Our target is a bacterial Rrf2 family transcriptional regulator: MNLSTKGRYGLRAMVELALHYGEGPILLKEIAKRQEISEKYLEQLIIPLKIASMVKSTRGAHGGYELTVPPEQIKVYEVIQVLEGSLAPVGCIDNPTICPRSSTCVTRDLWMRMKQSMVKVLNSITLAELAEQQKSRQRTGNLMYHI

We start from this 79-residue minibinder: SAALKRRIRRMIAAARRAEENGEDVADKLDEEGNDADIEGMDVDDMSPEQQLRAQVRHHKKLPPEVFRRFLERRLRLLQ

The two are predicted to dock like this:
Amino acid sequence: MNLSTKGRYGLRAMVELALHYGEGPILLKEIAKRQEISEKYLEQLIIPLKIASMVKSTRGAHGGYELTVPPEQIKVYEVIQVLEGSLAPVGCIDNPTICPRSSTCVTRDLWMRMKQSMVKVLNSITLAELAEQQKSRQRTGNLMYHI
Amino acid sequence: SAALKRRIRRMIAAARRAEENGEDVADKLDEEGNDADIEGMDVDDMSPEQQLRAQVRHHKKLPPEVFRRFLERRLRLLQ
């Protein structure tokens, strides 16, 4: 069961945008630096997010990227769907023709249930909740180094 | 515009019906058109109508509830 680099890094970029929501646009270079994503790859990740109207860009000297709506209104599931599409544990869930047994395979029902459980988890979490968890870990980590 | 907002509202209604009936959104959309003018175009250069067409082209195969939420978000951003 794999989330690709696209989904993992795209979600990290969205968390960074959530952390800065309401503070004006943030430069692509800054997002890339903070989340340890190459700028070139981040540029490609942002395109589908802009098409989905989750991210907007502003040109000019004070430009950058920002969320279009409060992060409380963005489910993690929506971000993953835009970036990954399928969350199937095995290929035959989304493409039955890969396996000649897919129409008669009793274990296929098990994999479908795993997919649906993953969807339920991702749809229960907002981008704001992830951003708050990251803030909390950064504060805790900072305290650990000073003690 | 008012016409664009009405078009989006119709698509939202279609997506809701597809959600209720367990059907694909594409089967419920009443949208036909040529997207040649947006092919390869930078999203930053698209009009609101072009952005809607790009979104529909990319998202009509997503689950109806997700497609509906994206359209509802787009409608709110136009207001």

Let's walk across the site. The target offers a nonpolar patch made of P48, I51, A52, M54 and V82, along with two basic residues, K50 and R59, and an acidic one, E78. The binder meets the basic pair with an acidic loop and lays helix 2 against target I51 and A52. Its helix 3 reaches target M54, E78 and V82, and the loop carrying target T68 and V69.

The structures are computed, and every effect on binding comes from a calculated interface score rather than a measurement. Each step edits the best design so far, which we call the parent.

## Step 1: Q55V

We begin in helix 2 with Q55V, which is predicted to be neutral. Glutamine only grazes target I51 and A52, while valine settles against I51. Binder A54 and H59 pick up contacts too, yet these bring no clear advantage, so we keep the starting design.

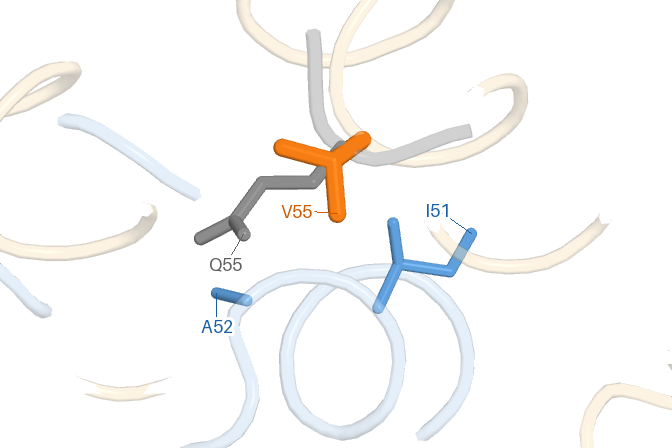
Q55V beside target I51 and A52, with the old side chain gray, the new one orange and target residues blue. Here and below, any dashes link polar atoms that lie close in one sampled model; the text goes by what most predictions agree on, which may be fewer bonds.

## Step 2: F70Y

In helix 3, F70Y is expected to hurt. Phenylalanine lies against target M54, E78 and V82. An added hydroxyl may be hard to accommodate in these largely nonpolar surroundings, but the tyrosine cannot be placed reliably, so that is only a guess. F70 stays.

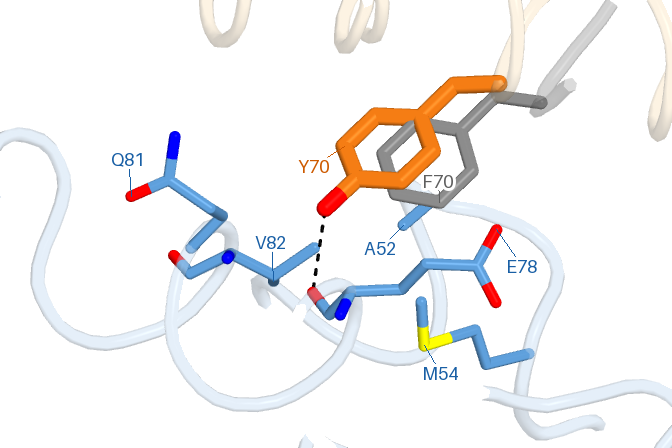
F70Y among target A52, M54, E78, Q81 and V82.

## Step 3: R69Q

Next door, R69Q comes out level with the parent by the score. Arginine forms a salt bridge with target E78 and a hydrogen bond to target N123, whereas glutamine hardly reaches E78. Binder F70 gains contact with target A52, which may compensate. The edit is not carried forward.

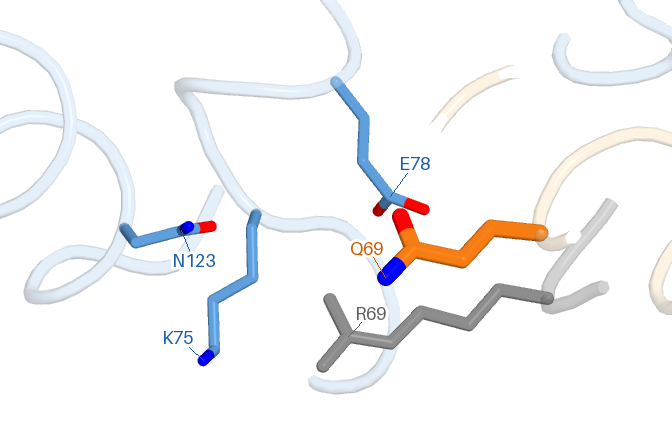
R69Q with target K75, E78 and N123.

## Step 4: Q55L

Back in helix 2, Q55L is predicted to be beneficial. Leucine rests on target I51, which glutamine only skimmed. Binder H59 gains a hydrogen bond to the backbone of target P48 and binder F70 reaches target A52, while binder R74 loses its bond to the backbone of target I51.

Valine also reached I51, so the benefit may come from how the wider interface settles. This design becomes the parent.

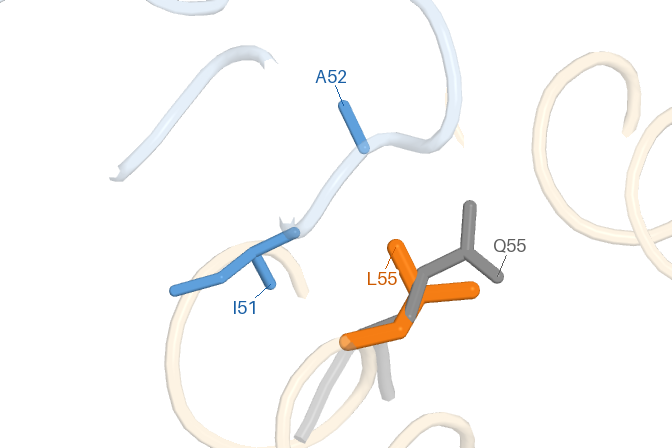
Q55L next to target I51 and A52.

## Step 5: A54G

One residue earlier, A54G is predicted to destabilize the complex. Neither alanine nor glycine does more than brush target I51, but binder L55 now loses its packing there. Glycine makes helices more flexible, which may be the cost here. We keep alanine.

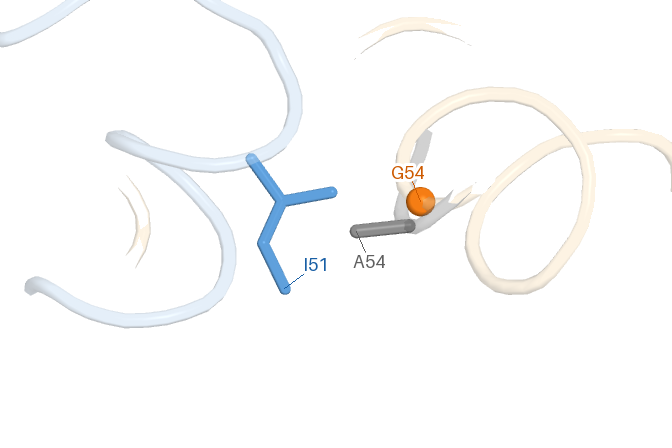
A54G near target I51.

## Step 6: R73K

R73K, in helix 3, is expected to reduce affinity sharply. Arginine lies against target V69, hydrogen bonds to the backbone of target Q73 and pairs with target E78. Lysine keeps the charge but makes only glancing contacts. Its shorter side chain, ending in a single amine, probably cannot span those partners. R73 stays.

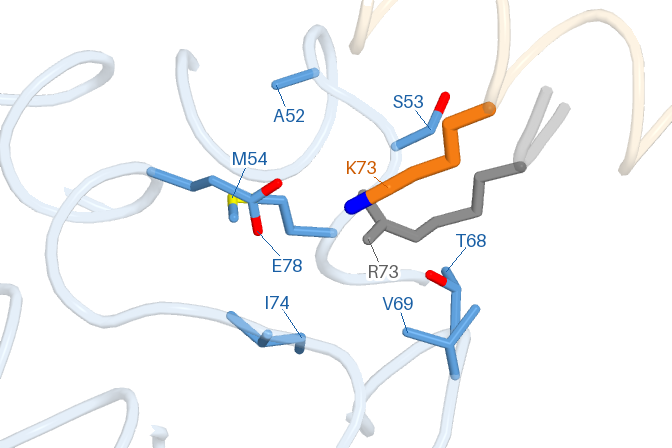
R73K amid target A52, S53, M54, V69 and E78.

## Step 7: D44Y

Over in the acidic loop, D44Y is inferior by the score. Aspartate makes a salt bridge with target K50 and a hydrogen bond to target S57. Tyrosine gives up both to lean on target S57 and R59, apparently a poor exchange on this polar, basic surface. We set it aside.

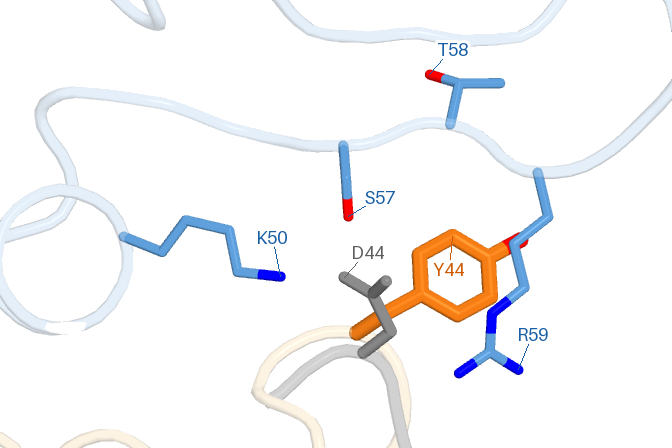
D44Y with target K50, S57, T58 and R59.

## Step 8: F70L

F70L is expected to enhance affinity. On helix 3, the ring touched target A52, M54, E78 and V82, and leucine retains only A52 and V82. Elsewhere, binder L62 meets target V82, binder V66 meets target Q81, and binder E65 hydrogen bonds to target Y77, although binder L55 eases off target I51.

Perhaps the smaller side chain lets the neighboring stretch seat more closely. We carry L70 forward.

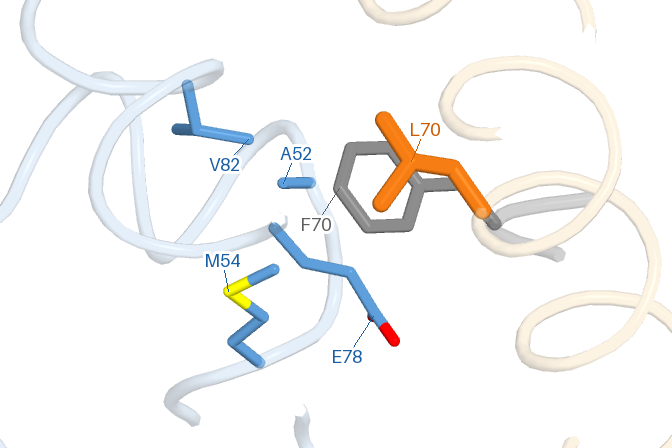
F70L against target A52, M54, E78 and V82.

## Step 9: L62S

In the loop between helices 2 and 3, L62S is predicted to be deleterious. Leucine covers target Q81 and V82, while serine finds no lasting partner. Binder H59 and R69 lose contacts as well, suggesting that leucine helps position both flanking helices. The parent is unchanged.

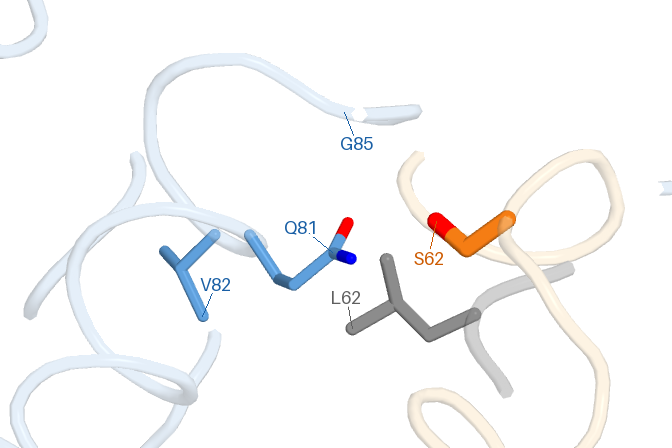
L62S near target Q81, V82 and G85.

## Step 10: D45R

Reversing a charge in the acidic loop with D45R is expected to hurt. The salt bridge to target R59 gives way to two positive charges side by side, which probably repel. Binder D42 also loses its bridge to target K50, and new nonpolar contacts from binder I38 and M41 do not make up the difference. We keep aspartate.

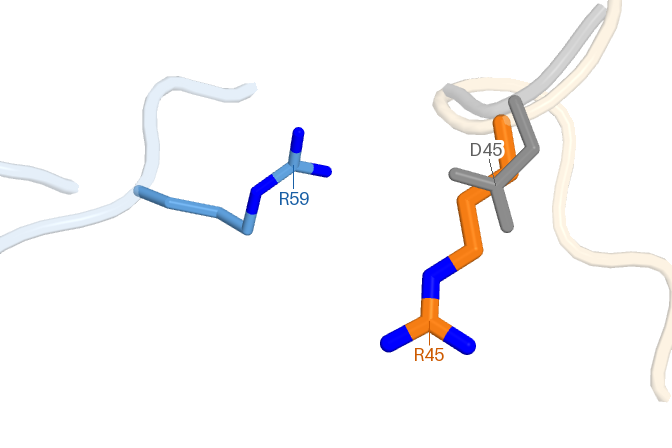
D45R beside target R59.

## Step 11: H59F

H59F, in helix 2, is predicted to stabilize the complex. Histidine sits against target P48, I51, A52 and V82 and hydrogen bonds to the P48 backbone. Phenylalanine covers the same residues without that bond.

These partners are all nonpolar, so a hydrophobic ring plausibly suits them better, even though binder L62 lets go of target V82 and binder E65 of target Y77. This is our new parent.

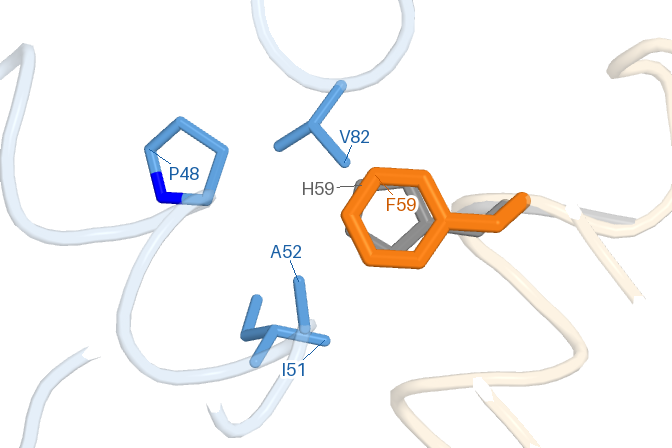
H59F among target P48, I51, A52 and V82.

## Step 12: F59V

At the same position, F59V is expected to reduce affinity. Valine holds none of the ring's contacts with the nonpolar patch, and binder V43 comes off target I51. A new hydrogen bond from binder H58 to the backbone of target V82 does not offset this. Reach seems to matter along with hydrophobicity, and F59 stays.

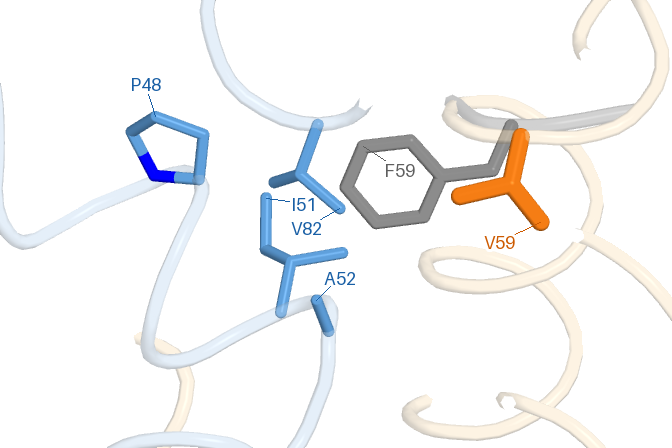
F59V with target P48, I51, A52 and V82.

## Step 13: D45E

Returning to the acidic loop, D45E is predicted to be neutral. Glutamate preserves the salt bridge with target R59. Taken with the arginine result, this suggests that charge matters more here than exact length. The parent keeps D45.

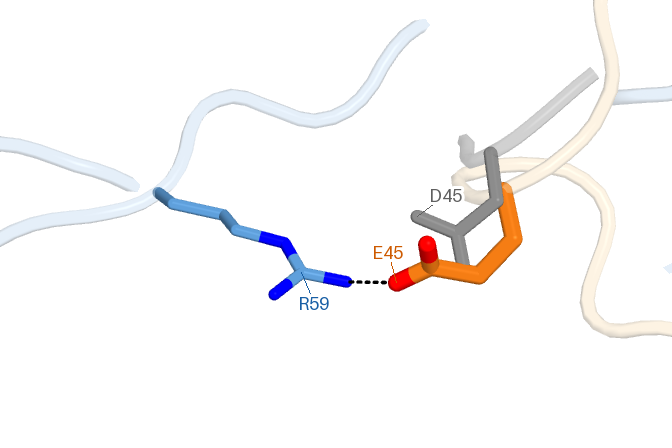
D45E alongside target R59.

## Step 14: L55M

L55M is expected neither to help nor to hurt. In the current parent, this helix 2 leucine only grazes target I51. The flexible methionine lies against both I51 and target A52, but the added contact brings no evident return, so leucine remains.

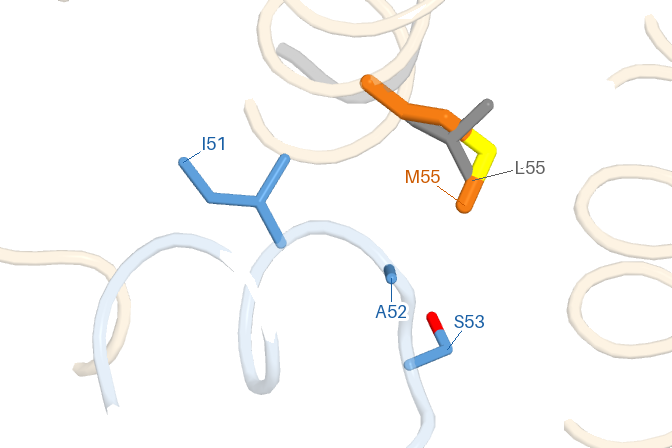
L55M near target I51, A52 and S53.

## Step 15: L55F

A ring at that position, L55F, roughly ties with the parent by the score. Phenylalanine makes fuller contact with target I51 than leucine does. Binder R74 regains its hydrogen bond to the I51 backbone, while binder R69 loses its bond to target N123. These changes may cancel, and we stay with the parent.

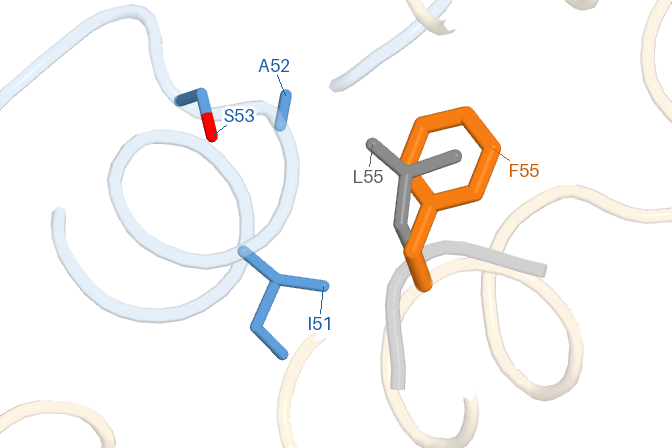
L55F beside target I51, A52 and S53.

## Step 16: R73Y

In helix 3, R73Y is expected to leave affinity about the same. Like arginine, tyrosine touches target V69 and bonds to the backbone of target Q73. It replaces the salt bridge to target E78 with a hydrogen bond and adds packing on target S53 and M54, while other contacts come and go.

Compare lysine, which kept the charge and lost the contacts: spanning these partners seems to count for more than being positive. R73 is retained.

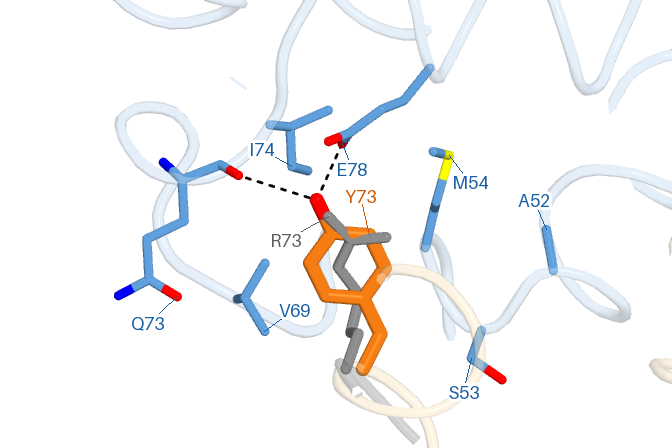
R73Y amid target S53, M54, V69, Q73 and E78.

## Step 17: L55Q

Restoring the original glutamine with L55Q is predicted to be neutral. Both side chains merely skim target I51, and binder R74 recovers its bond to that residue's backbone. Leucine's earlier advantage may have faded when it eased off I51 with F70L, a reminder that an edit's value depends on its background. We keep L55.

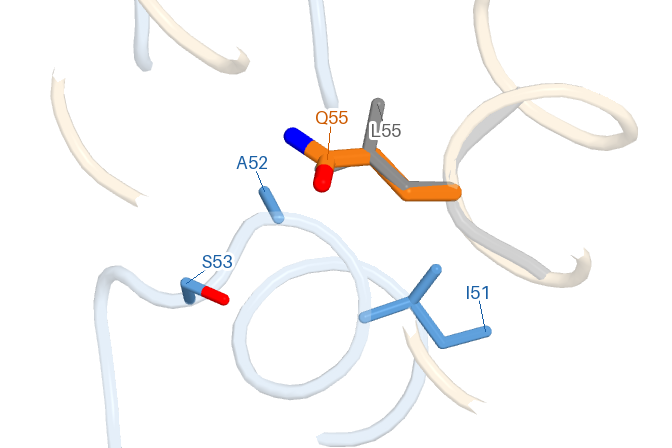
L55Q next to target I51, A52 and S53.

## Step 18: L62Y

In the loop before helix 3, L62Y is inferior by the score. Leucine rests on target Q81, whereas tyrosine moves to target V82 and G85 and hydrogen bonds to the V82 backbone.

Binder H58 and R73 gain contacts, but binder V43, F59 and P63 lose theirs with target I51, P48 and Q81, respectively. The bulky ring may shift the binder's seating. Leucine stays.

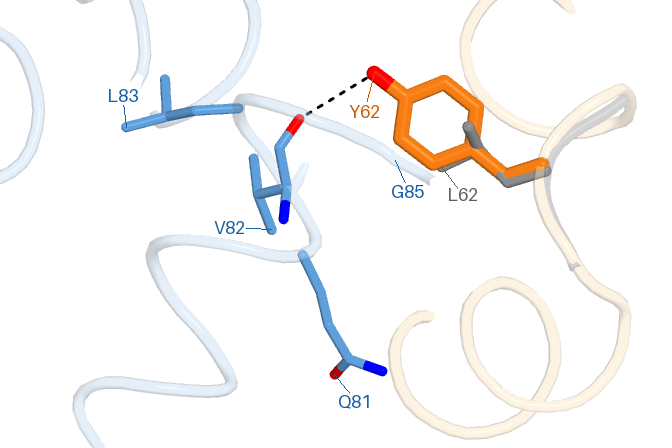
L62Y with target Q81, V82, L83 and G85, the old binder overlaid on the new pose.

## Step 19: L77M

Near the end of helix 3, L77M is predicted to be deleterious. Both side chains lie against target T68, so the direct contact does not explain the result. Binder R73 loses its packing on target V69, which may contribute, although binder R74 gains a bond to the backbone of target I51. We keep leucine.

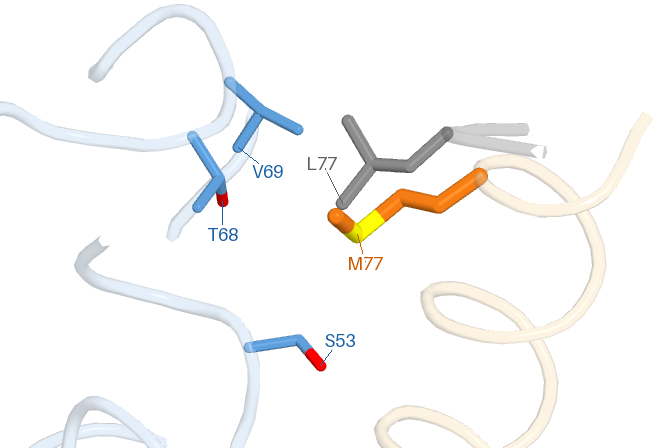
L77M near target S53, T68 and V69.

## What the predictions favor

The best design comes from step 11 and carries Q55L, F70L and H59F. It is far superior to the start by the score, and its interface is predicted with confidence.

Here is its sequence: SAALKRRIRRMIAAARRAEENGEDVADKLDEEGNDADIEGMDVDDMSPEQQLRALVRHFKKLPPEVFRRLLERRLRLLQ

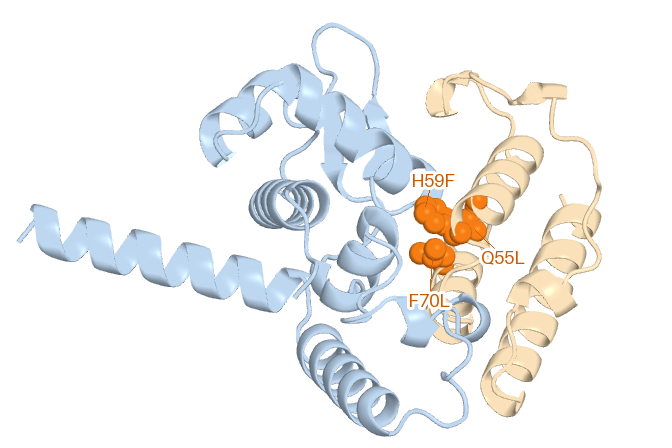
The whole final complex, with the target pale blue, the binder pale orange and side chains that differ from the start as orange spheres.

So what does this target want? On its nonpolar patch, the predictions favor hydrophobic binder residues of a fitting size: phenylalanine at 59 across target P48, I51, A52 and V82, and leucine at 70 against V82. They also favor leucine at 62 on target Q81, leucine at 77 on target T68, and alanine at 54. Binder position 55 is tolerant once the rest is in place.

Around that patch, they favor aspartate at binder 44 for target K50 and S57, and either acid at 45 for target R59. Binder position 73 calls for a long hydrogen-bonding side chain, arginine or tyrosine, that reaches both target E78 and the backbone of target Q73.

The predictions argue against binder side chains that fall short, such as valine at 59, serine at 62 and especially lysine at 73. They also disfavor tyrosine at 44, 62 or 70, glycine at 54, methionine at 77, and a positive charge facing target R59.